The target is a hemerythrin domain-containing protein from Rhodospirillales.

Target sequence: MAELTRLGQVLHEEHFRILVSICELQNRVSGKAGGKAFEPGNDDDTEEINGLISFLDDVIAHDAFEEDEVFPLIRADGNGLVADQLAEEHMAIEPATHRLRALAVEILRHGPGEGRWTEFRQVAESLFAQMLRHLEMEEELILQRLHHLLDTATDHRLALQHLSARPRYAVETGTAAHN

Starting minibinder sequence: MKKVKLTEEQIKRLIKDSKRLAVAMFSDISPDFSDEDFLKKLGEVLDNSPDSLAGRIARREYNTIMDYLN

Every structure and binding outcome described here comes from computational prediction, and none has been measured.

With I to M at position 57, in helix 3, the binder is predicted to bind the target better. I57 rests against the target's L19 alone, whereas M57 also reaches H15 and F16. The longer, flexible side chain probably covers more of this largely nonpolar patch. This candidate becomes the current lead.

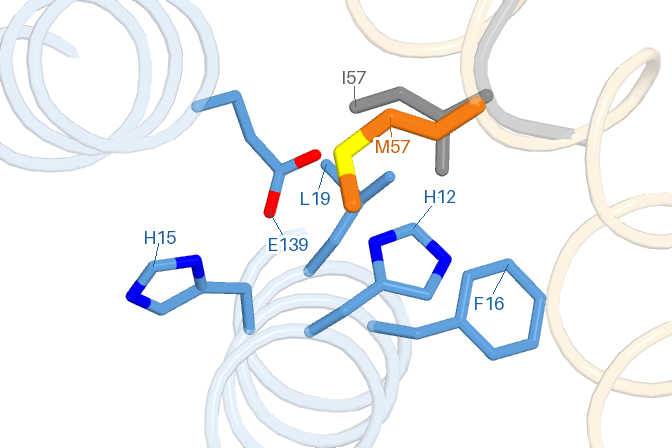
I to M at binder position 57 near the target's H15, F16 and L19, with the old side chain gray, the new one orange and target residues blue. Only one of the repeated predictions is pictured each time, with dashes for its possible hydrogen bonds; the description keeps to bonds found in a majority of the models.

The edit L to A at position 21, in helix 1, is predicted to reduce affinity sharply. Leucine contacts the target's F16, L19, V20 and C23, while alanine keeps only F16, and the binder's L14 loses F16 as well. A methyl group seems too small for this hydrophobic site, so L21 stays.

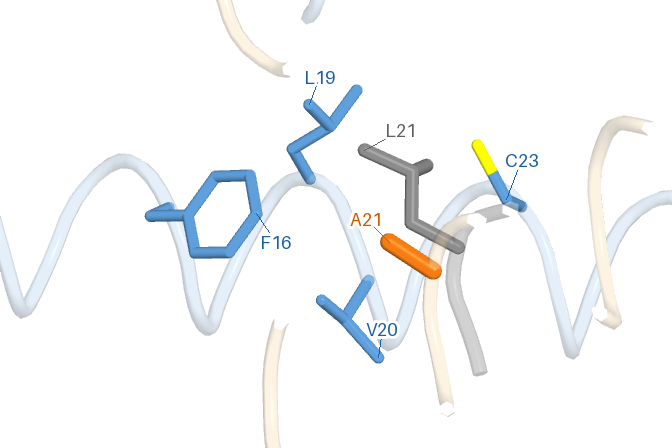
L to A at binder position 21, with the target's F16, L19, V20 and C23.

S to R at position 18, in helix 1, is modelled as a far poorer binder than the current lead. Serine only grazes the target's F16, and with arginine the binder cannot be placed reliably on the target. There may be no room for a long, charged side chain here. The edit is dropped.

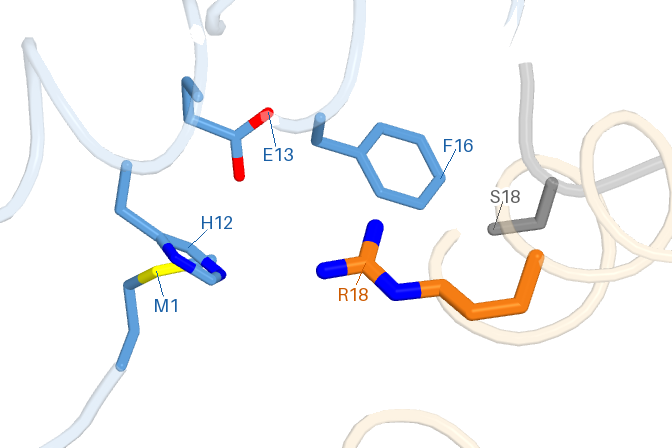
S to R at binder position 18, with the target's H12, E13 and F16.

R to V at position 20, in helix 1, is expected to leave the complex about as strong as before. Arginine lies against the target's V20 and E24 and forms a salt bridge with E24. Valine gives up the bridge but adds contact with the target's C23 and a backbone hydrogen bond to N27. The binder shifts: its D17 and V23 gain contacts, while its L21 loses the target's F16, V20 and C23. Gains and losses appear to cancel, and the current lead keeps R20.

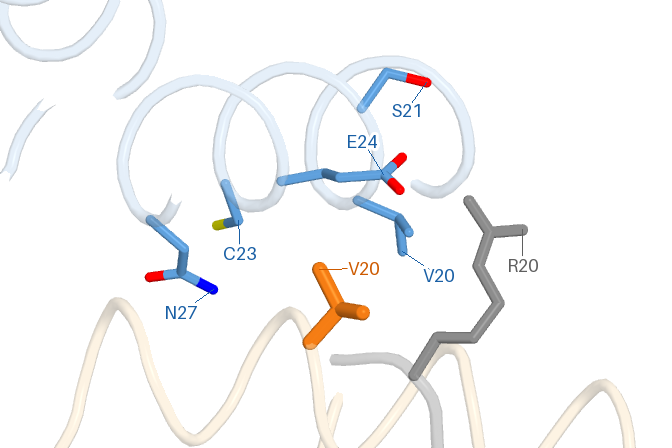
R to V at binder position 20, with the target's V20, C23, E24 and N27.

With R to T at position 20, the binder is predicted to bind worse. Threonine makes the same contacts as valine and likewise lacks the salt bridge. The binder shifts again, gaining contacts through D17, V23 and M25, while its L21 loses the target's F16 and V20 and its L53 loses L132. Being more polar than valine, threonine may compensate less well for the missing arginine. It is not kept.

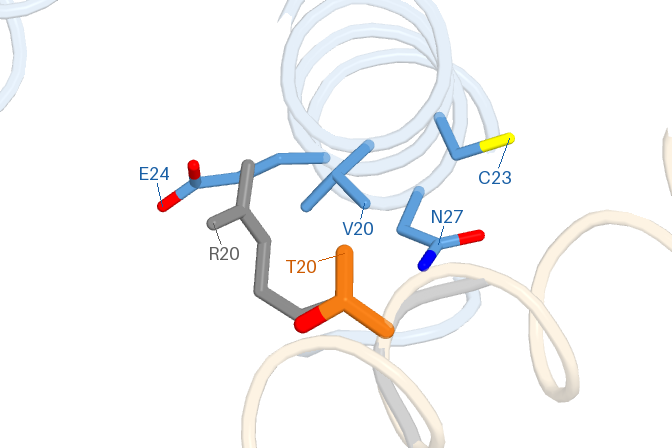
R to T at binder position 20, with the old binder laid onto the new pose beside the target's V20, C23, E24 and N27.

The edit A to I at position 24, in helix 1, is predicted to enhance affinity. Both side chains touch the target's C23 and E24, and the binder's L21 actually loses contact with the target's L19 and V20. The gain may come from isoleucine burying more surface against the same partners. The current lead now carries I24 and M57.

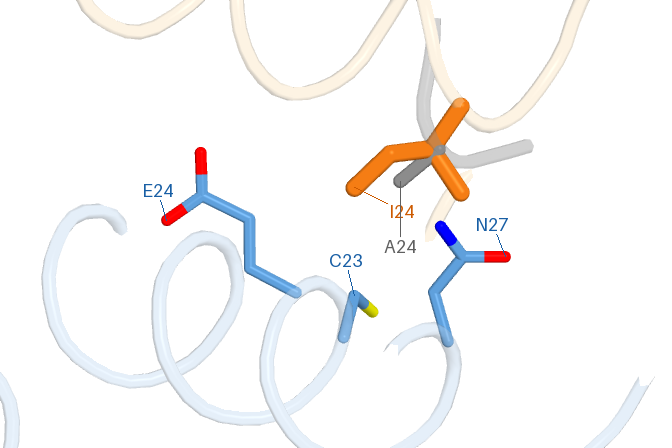
A to I at binder position 24, with the target's C23, E24 and N27.

L to M at position 21 is computed to make a much poorer binder. In the current lead, leucine contacts the target's F16 and C23. Methionine keeps C23 and gains L19 and V20 but lets go of F16, while the binder's R60 picks up the target's M1. Touching more residues evidently need not mean fitting better, and leucine's branched shape may be what matters. L21 remains.

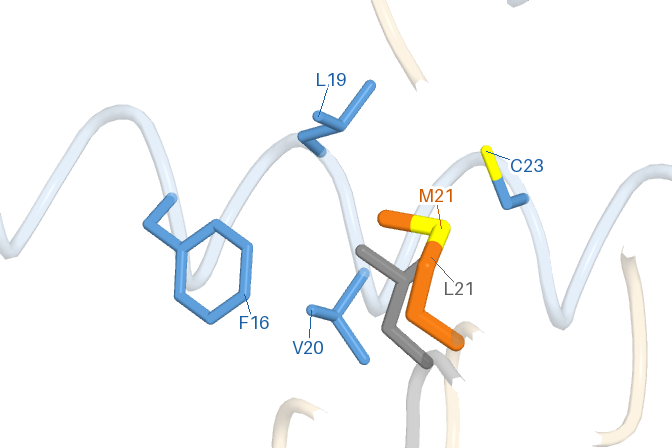
L to M at binder position 21, with the target's F16, L19, V20 and C23.

L to F at position 21 is expected to weaken the complex greatly. The ring retains the target's F16 and reaches L19 but loses C23. Alanine, methionine and phenylalanine each give up either F16 or C23, which suggests that the site favors a side chain shaped to span both. The current lead keeps leucine.

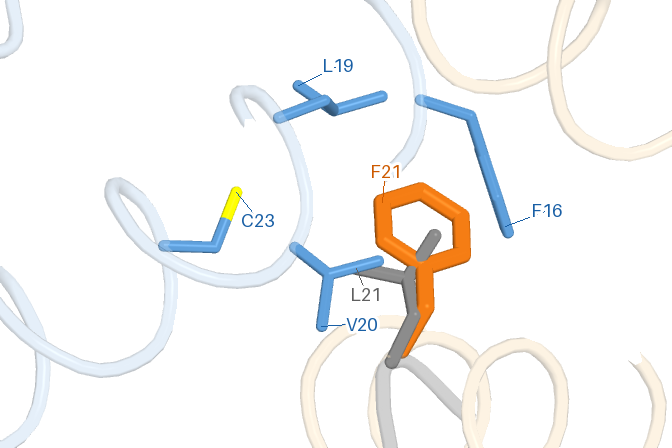
L to F at binder position 21, with the target's F16, L19, V20 and C23.

With P to E at position 31, the binder is predicted to bind about as well as before. Neither side chain makes lasting contact with the target from this loop, so the added charge presumably has little to act on. The edit is not carried forward.

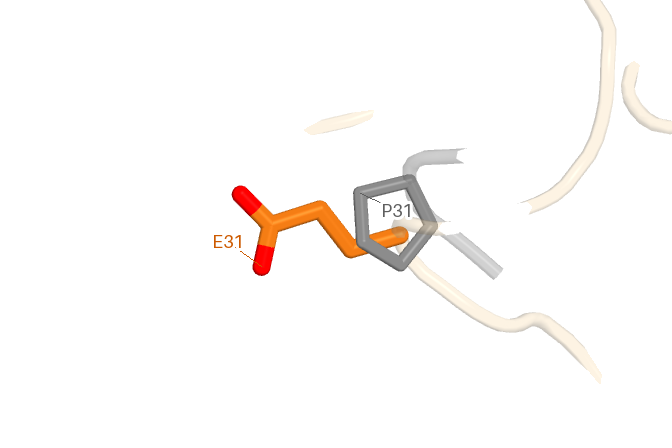
P to E at binder position 31, with no target residue close enough to be drawn.

The edit D to R at position 17, in helix 1, is predicted to cause a large loss of affinity. Aspartate sits against the target's F16, whereas the arginine variant has no dependable placement. Its extra bulk, or a positive charge near the target's R17, could be responsible. D17 stays.

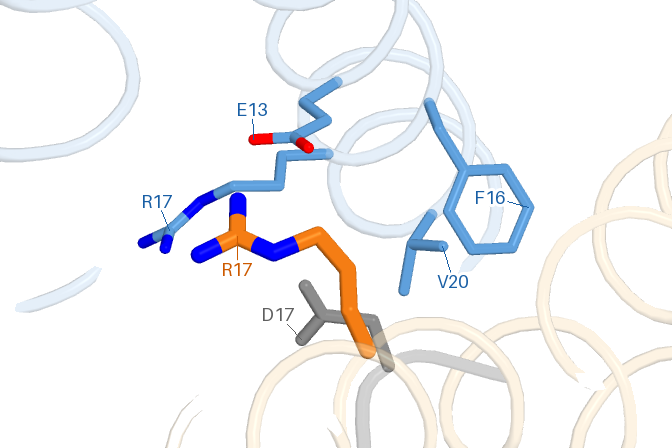
D to R at binder position 17, with the variant laid onto the earlier design's pose beside the target's E13, F16, R17 and V20.

R to K at position 20 is modelled as a far poorer binder. Lysine still lies against the target's V20 and E24, but the salt bridge disappears even though the charge is preserved. Valine and threonine also lose that bridge yet fare better than lysine in the predictions, perhaps because they gain contacts with C23 and N27 that lysine lacks. R20 is retained.

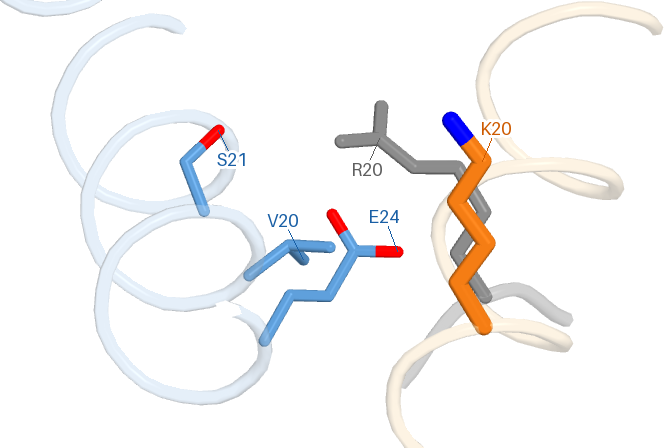
R to K at binder position 20, with the target's V20, S21 and E24.

D to A at position 17 is expected to weaken the complex severely. Alanine touches the target's F16 just as aspartate does, so the contacts do not explain the drop. Both alanine and arginine remove a negative charge near the target's R17, which may matter, although no salt bridge is seen there. The edit is set aside.

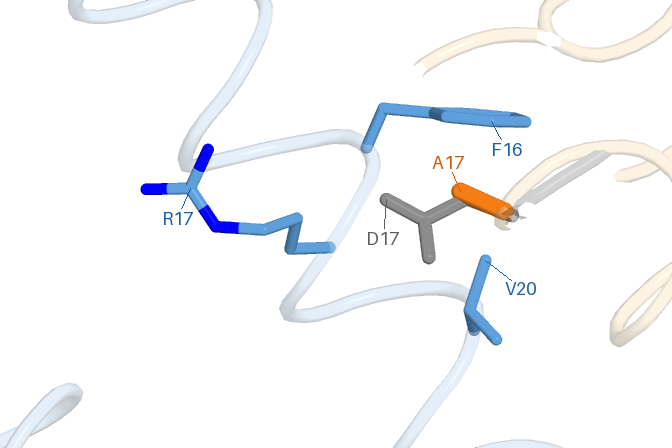
D to A at binder position 17, with the target's F16, R17 and V20.

With L to Q at position 6, in the loop before helix 1, predicted binding is roughly unchanged. Leucine rests on the target's Q9, while glutamine only brushes Q9 and E13. This peripheral contact seems to contribute little, and the current lead keeps L6.

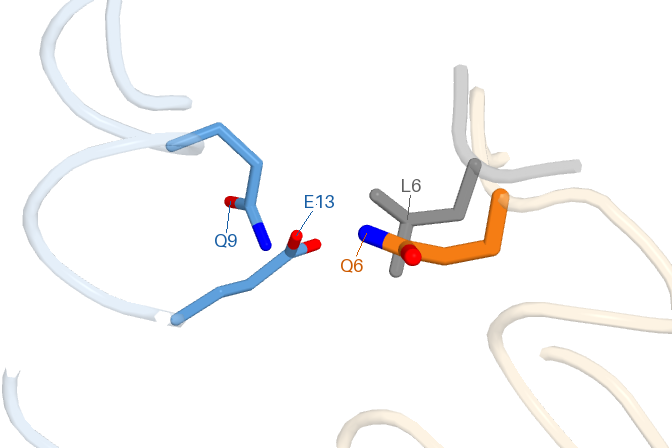
L to Q at binder position 6, with the target's Q9 and E13.

The edit S to N at position 18 is predicted to reduce affinity. Asparagine presses more closely on the target's F16 than serine does, but the binder's L14 loses its own contact with that ring. Together with the arginine result, this suggests that larger polar side chains crowd the site. S18 stays.

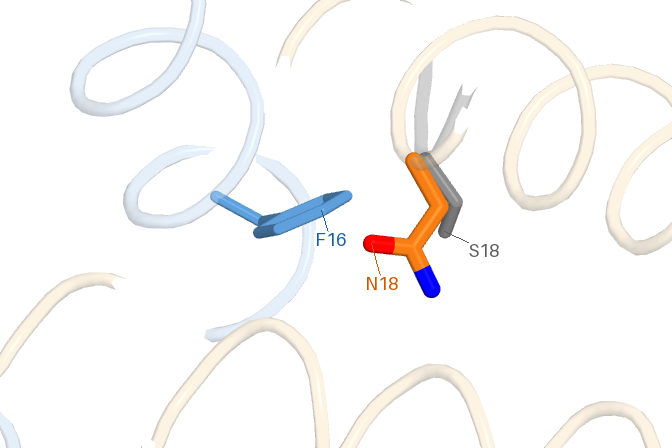
S to N at binder position 18, with the target's F16.

A to L at position 58, in helix 3, is computed to give a better binder than the current lead. Alanine has no consistent target contact, and leucine makes only light contact with the target's F16, but the binder's L21 regains the target's V20. The benefit may be indirect, with leucine filling space between the binder's helices and steadying the binding face. This edit is kept.

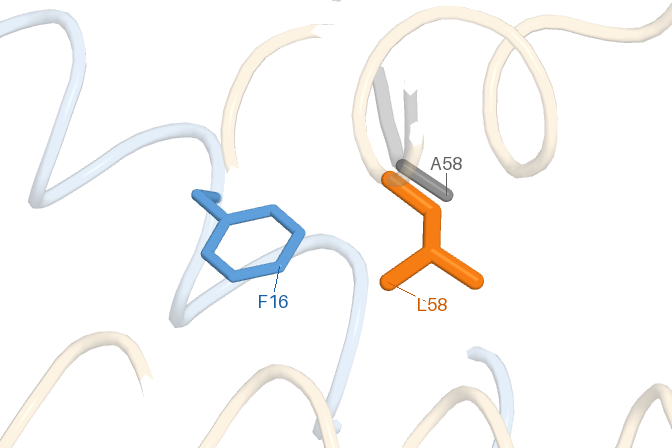
A to L at binder position 58, with the target's F16.

The best design overall combines I to M at position 57, A to I at position 24 and A to L at position 58. It is predicted to bind far better than the starting design, and its interface is modelled with confidence.

Final sequence: MKKVKLTEEQIKRLIKDSKRLAVIMFSDISPDFSDEDFLKKLGEVLDNSPDSLAGRMLRREYNTIMDYLN

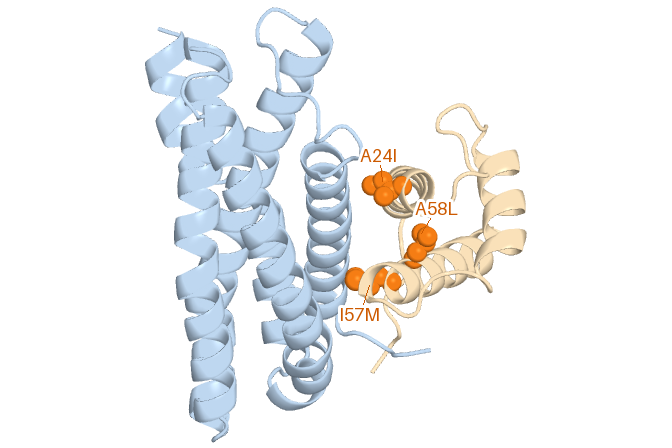
The whole final complex, with the target pale blue, the binder pale orange and the side chains that differ from the start as orange spheres.

For this target, the predictions favor well-fitted hydrophobic coverage of the helical face formed by its F16, L19, V20 and C23. The target's F16 is the hub, contacted by the binder's L14, D17, L21, M57 and E61. Binder position 21 favors leucine over the smaller, unbranched and aromatic alternatives tried. Position 57 benefits from methionine's reach, and positions 24 and 58 from a larger aliphatic side chain in place of alanine.

Polar contacts surround that center. The binder's R20 forms a salt bridge with the target's E24 and a hydrogen bond to its S21. The binder's R56 and R60 pair with the target's E136 and E139, its Q10 and E61 hydrogen-bond to E13 and H12, and its L53 adds nonpolar contact with L135 and E136. Of these binder residues only R20 is varied, so the value of the others is inferred from the modelled structure.

The predictions also favor keeping aspartate at binder position 17, a small serine at 18 and arginine at 20, where valine is roughly equivalent in a shifted pose. They argue against removing the negative charge at 17, putting larger polar residues at 18, or using lysine or threonine at 20. Loop positions 6 and 31 tolerate the edits tried but gain nothing from them.